# Side-chain swaps in a nanobody against a Nas2 domain protein

The target is the Nas2 N-terminal domain-containing protein from Acariformes.

Target sequence: MMSSDTANDRQQALRKELLDLNSQRSKLENDIKEWQSILASQSVGMNDSLVDNNGFPRNDIDIHQIRIARNKIICLNNDIKILMTQIEEKLFAFHDLAKSQDNTNDTNSHK

Starting nanobody, numbered sequentially along the chain: QVQLQESGGGLVQPGGSLRLSCAASGFGDINTAMSWVRQAPGEGREWVSSITGYRGLLYYADSVKGRFTIARDNVKNTLYLLMDSLKSDDTAVYYCARFPIATVEYDSWGQGTQVTVSS

Predicted complex (target, then binder):
């Protein structure tokens, strides 16, 4: 048996979970920015060649550091995609609980 | 700064159809869901429908499910609400609103557009 107080408690829990997930996403975005700055410091993007015109490894860059940074950026972007999927599914759950409460016509919820 | 502008409301007979539009700058933010919310005279605001920013998931209130369709056009930065099989209970001012995931709270509202369903 679910009361309106129990539904409000679940909605508040979902709100807290959504806020926490968004904080995690922001940390991942900041981590990506840090790795991107490593690439920028060497003027090398994700797809620039690591060999010179003769096919030899470039000696003007730290190839090992670039490969690590590129890999970290790929992994972090994949983590963000998974996290955004979780966020949007919980957003649906949050709205489902809110519409059940709104159908009881509580005027203190309007803005 | 996001600015929301609704249009497309009007007078329609029961069983009729309308399409509402909401123009918004900066519409393509994957971190923001967009919603339609309505308010009948003397009543509180009632959530109608939402579309999420990243996957474009669609949600509807039970009172409109099967009759209303939310859609968005990211090229035109426009949110739509296609309303079919309208009933007198659908009479309300319809608002477009932003729901950022960062705050889990509506932060921007349009001025609203009036929909009146009467014979």
């Amino acid at each position: 048996m679910m009361s309106s107080d129990t539904a409000n408690d679940r909605q508040q829990a979902l709100r807290k979970e959504l806020l926490d997930l968004n904080s995690q996403r922001s940390k991942l975005e900041n981590d990506i920015k840090e790795w991107q700055s490593i690439l920028a410091s060497q003027s090398v993007g994700m797809n620039d060649s690591l060999v010179d015109n003769n096919g030899f490894p470039r000696n003007d860059i730290d190839i090992h550091q670039i490969r690590i940074a590129r890999n970290k950026i790929i992994c972090l972007n994949n983590d963000i995609k998974i996290l955004m999927t979780q966020i949007e599914e919980k957003l649906f759950a949050f709205h489902d609980l809110a519409k059940s409460q709104d159908n009881t016509n509580d005027t203190n919820s309007h803005k | 700064q996001v600015q929301l502008q609704e249009s497309g409301g009007g007078l329609v007979q029961p069983g009729g159809s309308l399409r509402l539009s909401c123009a918004a700058s900066g519409f393509g933010d994957i971190n923001t869901a967009m919603s339609w919310v309505r308010q009948a005279p003397g009543e509180g605001r009632e959530w109608v429908s939402s579309i999420t920013g990243y996957r474009g998931l669609l949600y509807y209130a039970d009172s409109v499910k099967g009759r209303f369709t939310i859609a968005r056009d990211n090229v035109k930065n426009t949110l739509y609400l296609l309303m079919d099989s309208l009933k007198s209970d659908d009479t309300a001012v319809y608002y477009c609103a932003r729901f950022p995931i960062a705050t889990v709270e509506y932060d921007s509202w349009g001025q609203g557009t009036q929909v009146t369903v009467s014979s």

All structures and binding outcomes here are computed predictions, not laboratory measurements.

## 1. Y59L+F99G

Assuming the binder acquires Y59L+F99G, the complex is predicted to be less stable. Originally, CDR2 Tyr59 rests on target Phe92, and CDR3 Phe99 on target Leu91, Phe94 and His95. The variant cannot be placed reliably. Lost aromatic packing is a plausible cause, though the two swaps cannot be separated.

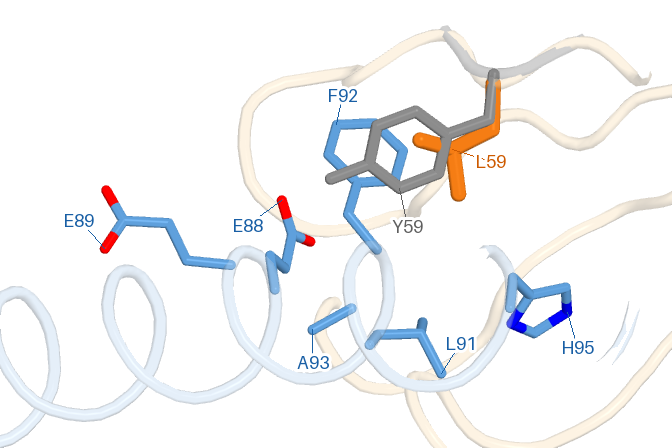
Y59L overlaid on the parent pose near target Phe92, with the old side chain gray, the new one orange and target residues blue. In every panel, a dashed line is a polar contact in that particular model; the description keeps to bonds found in a majority of the models.

## 2. I101F

Introducing I101F raises the binder's predicted affinity. In CDR3, Ile101 touches target Asn22, Met84 and Ile87. Phe101 keeps the last two and trades Asn22 for Glu88, so the broader ring may cover this helix better. This design becomes the parent sequence.

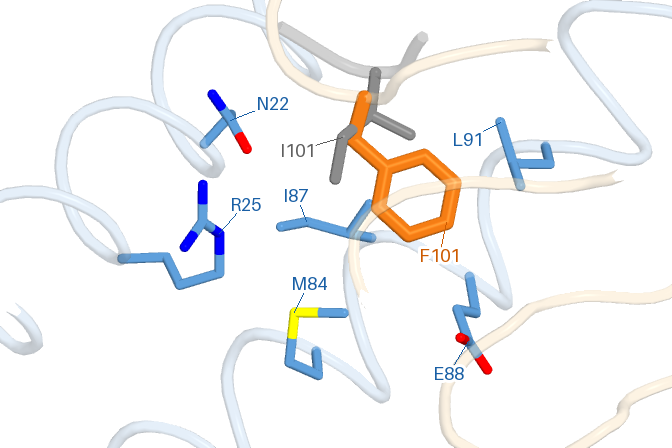
I101F beside target Asn22, Met84, Ile87 and Glu88.

## 3. N31G+Y59K

The N31G+Y59K variant's affinity is estimated to be lower than that of the parent sequence. In CDR1, glycine gives up most of Asn31's contact with target Arg25. Lys59 keeps target Phe92 and forms a salt bridge with Asp96, but loses tyrosine's packing against Glu88 and Leu91 and its hydrogen bond to the Glu88 backbone. The new charge pair apparently cannot repay the combined losses.

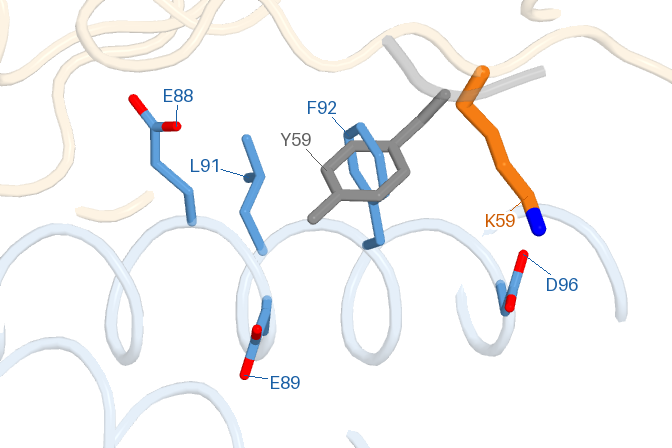
Y59K among target Glu88, Leu91, Phe92 and Asp96.

## 4. G28L+F101I

With G28L+F101I, the complex is expected to be less stable. CDR1 position 28 has no lasting target contact with either residue. Ile101 touches target Asn22 and Leu91 but leaves Glu88. Undoing design 2 probably explains the decline, although an indirect effect of Leu28 remains possible.

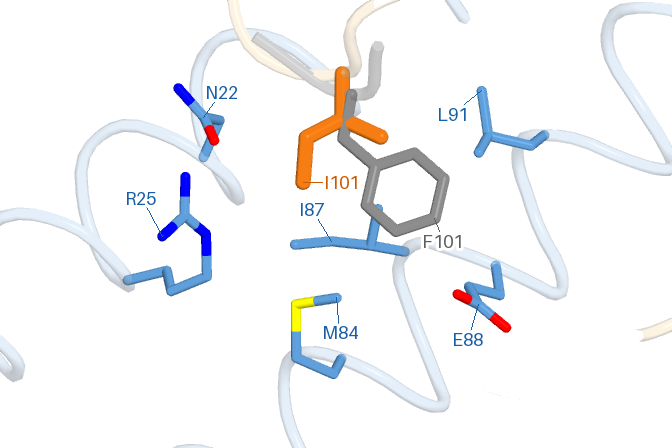
F101I near target Asn22, Met84, Ile87 and Leu91.

## 5. F99L+F101L

Introducing F99L+F101L sharply lowers predicted affinity. The parent's two CDR3 rings together cover a strip of target helix from Met84 to His95, and without them no dependable binding arrangement emerges. Leucine is also hydrophobic, so size or flatness may matter at one or both positions.

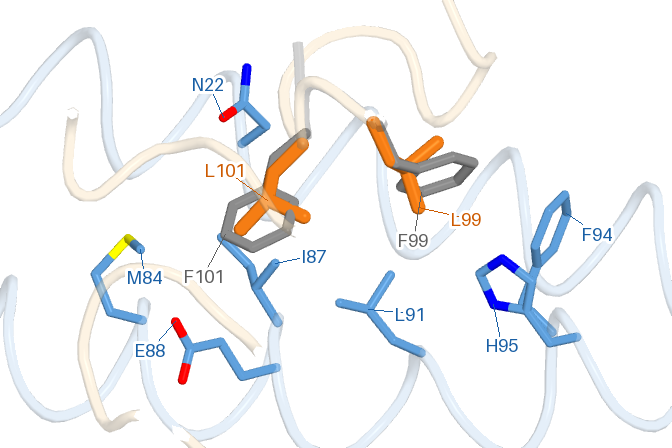
F99L+F101L overlaid on the parent pose, with target Met84, Ile87, Leu91, Phe94 and His95.

## 6. L57Y+V104Y

The estimated affinity of L57Y+V104Y falls below that of the parent sequence. CDR3 Val104 nestles among target Arg15, Leu18, Leu19 and Phe94. Tyr104 makes hydrogen bonds to target Arg15 and Leu18 but leaves Phe94, while CDR2 Tyr57 adds target Met84. The binder shifts, separating its Asn31 from target Arg25 and its Tyr54 from target Glu88. The added bulk seems to buy local contacts at the expense of the overall fit.

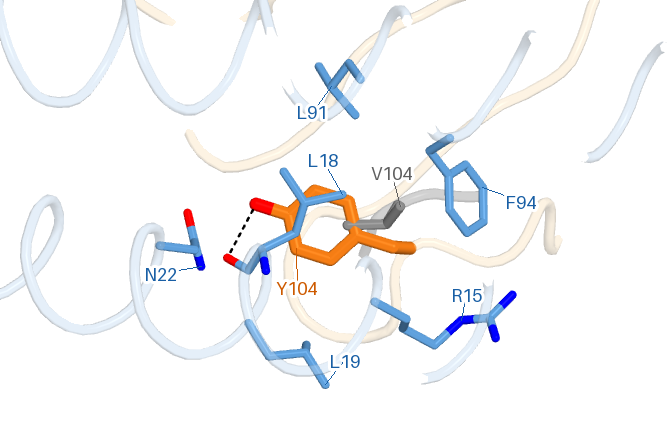
V104Y among target Arg15, Leu18, Leu19 and Phe94.

## 7. N31W

If the binder acquires N31W, the modelled complex is less stable. Trp31 still lies against target Arg25, adds Glu29, Ile80 and Met84, and hydrogen-bonds to Glu29. These gains do not explain the result: more contact need not mean a better design.

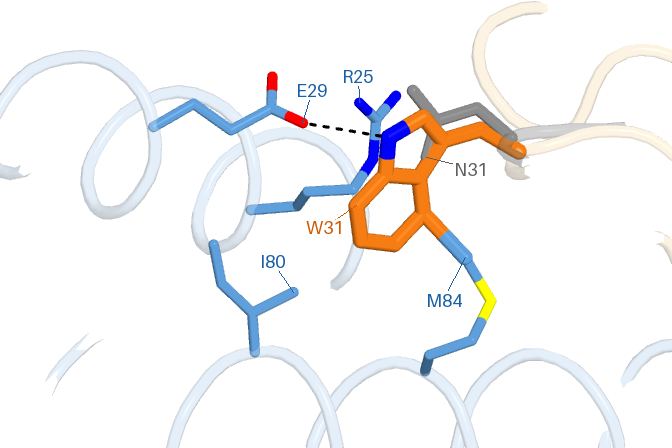
N31W beside target Arg25, Glu29, Ile80 and Met84.

## 8. I30S+A102R

Introducing I30S+A102R raises computed affinity. CDR1 position 30 only grazes the target before and after. In CDR3, where Ala102 hardly reaches the surface, Arg102 lies against target Asn22 and forms a salt bridge with Glu29, despite the nearby positive Arg25. Binder Asn31 also gains a hydrogen bond to target Asn22. The salt bridge is a plausible contributor, but neither swap is tested alone here. Both are carried forward.

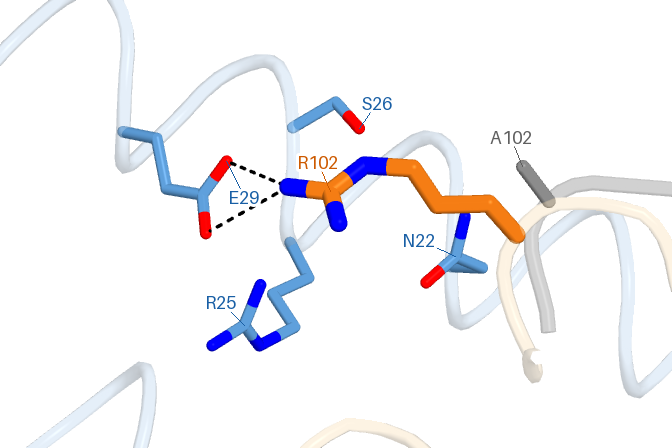
A102R near target Asn22, Arg25 and Glu29.

## 9. Y54K+L57R

The Y54K+L57R variant's affinity is estimated to be far below that of the parent sequence. In CDR2, Tyr54 leans on target Lys81 and Met84, and Leu57 on target Glu88. The variant has no trustworthy placement. Positive charges might seem suited to a glutamate, but these positions may need uncharged packing, and Lys54 could repel target Lys81.

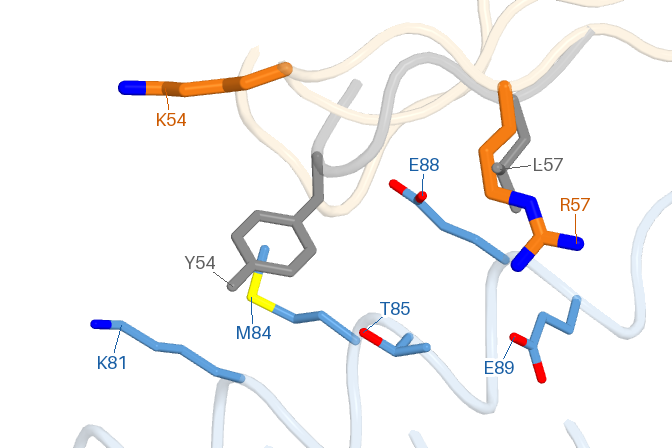
Y54K+L57R overlaid on the parent pose, with target Lys81, Met84 and Glu88.

## 10. Y59S

Assuming the binder acquires Y59S, the complex is predicted to be much less stable. Ser59 still touches target Phe92, but loses Leu91 and the hydrogen bond to the Glu88 backbone. Binder Gly53 also loses its bond to target Glu88, and binder Phe99 leaves target His95. Serine has a hydroxyl but presumably lacks the reach that tyrosine's ring provides.

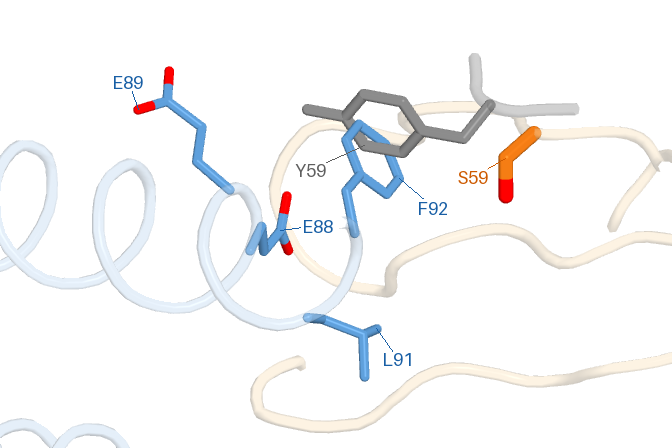
Y59S beside target Glu88, Leu91 and Phe92.

## 11. L57V

Introducing L57V lowers expected affinity. The shorter valine only brushes target Glu88, and the backbone of binder Gly53 loses its hydrogen bond to that residue. Leucine's length may help seat CDR2 around the glutamate.

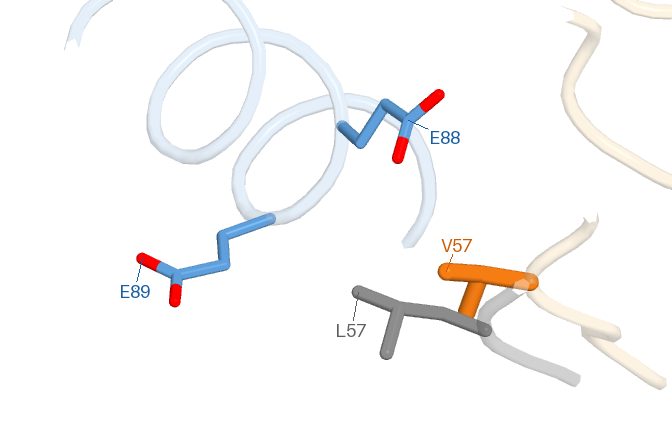
L57V next to target Glu88 and Glu89.

## 12. G53Y+Y106E

For G53Y+Y106E, estimated affinity is far lower than for the parent sequence. Beforehand, Gly53 in CDR2 bonds to target Glu88, while Tyr106 in CDR3 both rests on and hydrogen-bonds to target His95. The variant's position on the target is uncertain. Crowding at 53, loss of the ring at 106, or both could be responsible.

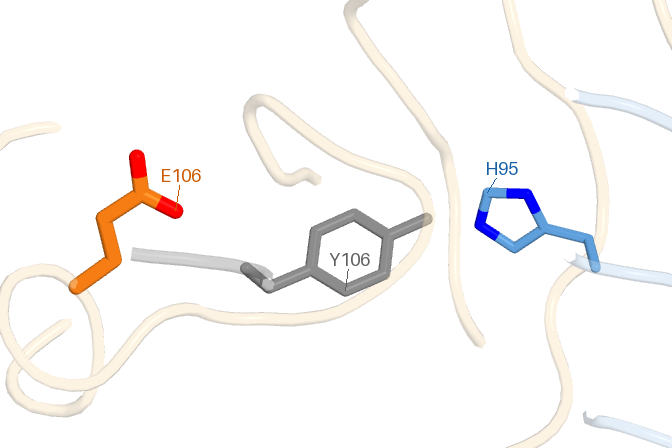
Y106E overlaid on the parent pose beside target His95.

## 13. Y59N

With Y59N, the computed complex is much less stable. Like serine, Asn59 keeps target Phe92 but misses Leu91 and the Glu88 backbone. Binder Gly53 and Leu57 also let go of target Glu88. Again, a short polar side chain seems unable to do both of tyrosine's jobs.

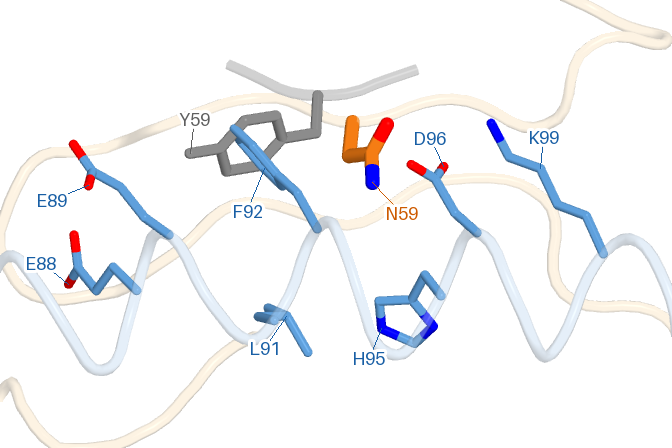
Y59N among target Glu88, Leu91, Phe92 and His95.

## 14. A33W+R55Y

Introducing A33W+R55Y greatly lowers predicted affinity. CDR1 Ala33 just reaches target Leu91, while CDR2 Arg55 lies against target Glu88 and makes a backbone hydrogen bond to it. No reliable complex is obtained. Tryptophan may not fit at 33, or tyrosine may suit the acidic neighbourhood less well than arginine.

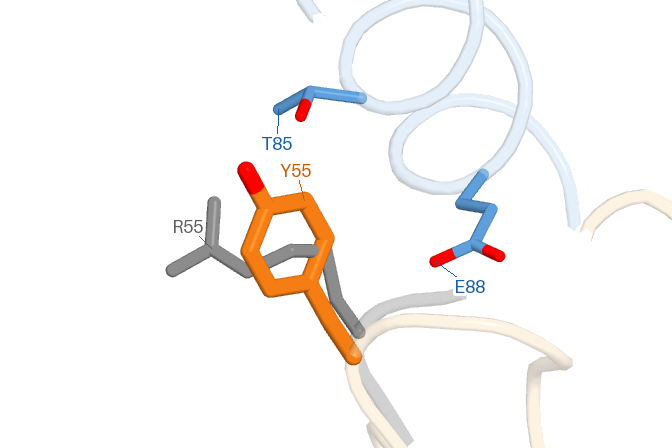
R55Y overlaid on the parent pose near target Thr85 and Glu88.

## 15. Y54F+F101I

The Y54F+F101I variant's affinity is estimated to be higher than that of the parent sequence. Phe54 keeps the contacts with target Lys81, Met84 and Glu88, suggesting that the hydroxyl is dispensable. Ile101 keeps target Ile87, leaves Glu88 and Leu91, and gains a backbone hydrogen bond to Asn22. Binder Asn31 moves its hydrogen bond from target Asn22 to Arg25.

Isoleucine fares worse than phenylalanine in the earlier comparisons, so either Phe54 outweighs that cost or the preference changes with context, such as neighbouring Arg102. Both swaps are kept.

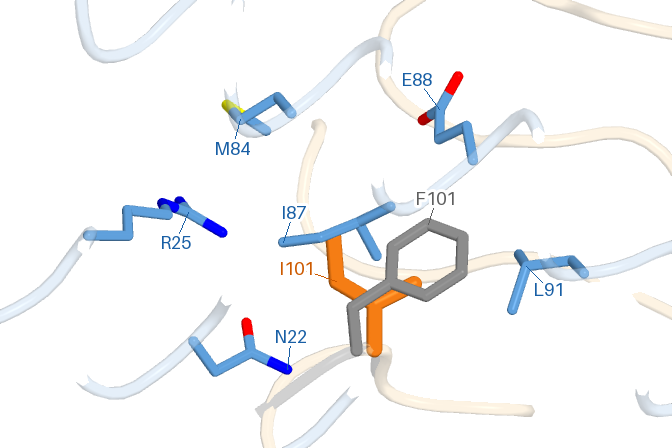
F101I with target Asn22, Arg25, Ile87 and Leu91.

## 16. R102D

If the binder acquires R102D, the complex is expected to be far less stable. The salt bridge to target Glu29 disappears, and Asp102 only skims target Leu19 and Asn22. Binder Gly53 also loses its bond to target Glu88. Aspartate does not pair with target Arg25 in return, which suggests that this position benefits from length and positive charge.

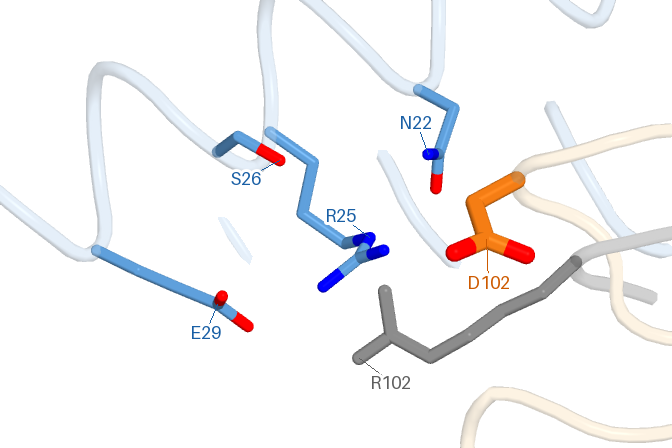
R102D near target Asn22, Arg25 and Glu29.

## What the predictions favor

The best design overall is design 15, which carries I30S+Y54F+A102R, with position 101 back at isoleucine. Its predicted binding is far better than that of the starting nanobody, and its interface is modelled with moderate confidence.

Final sequence: QVQLQESGGGLVQPGGSLRLSCAASGFGDSNTAMSWVRQAPGEGREWVSSITGFRGLLYYADSVKGRFTIARDNVKNTLYLLMDSLKSDDTAVYYCARFPIRTVEYDSWGQGTQVTVSS

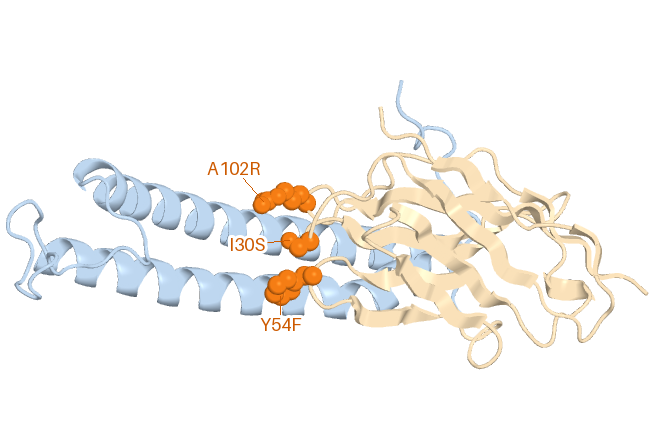
The whole final complex, with the target pale blue, the binder pale orange and side chains that differ from the start as orange spheres.

The predictions favor a CDR2 wrapped around target Glu88, with hydrogen bonds from Thr52 and the backbone of residues 53 to 55, and packing from Leu57. They favor an aromatic ring at binder position 54 and, most clearly, tyrosine at 59, spanning target Phe92 and the Glu88 backbone.

In CDR3, they favor a long, positive side chain at 102 facing target Glu29, and a hydrophobic one at 101, isoleucine or phenylalanine depending on context. Paired swaps give less direct support for aromatic residues at 99 and 106 near target His95, and for compact Val104 against target Leu18, Leu19 and Phe94. Binder Glu105 pairs with target Arg15 but is never varied.

The predictions disfavor shortening binder positions 57 or 59, placing aspartate at 102 and placing tryptophan at 31. From paired swaps alone, they also caution against positive charges at 54 and 57 and bulky rings at 33, 53 or 104.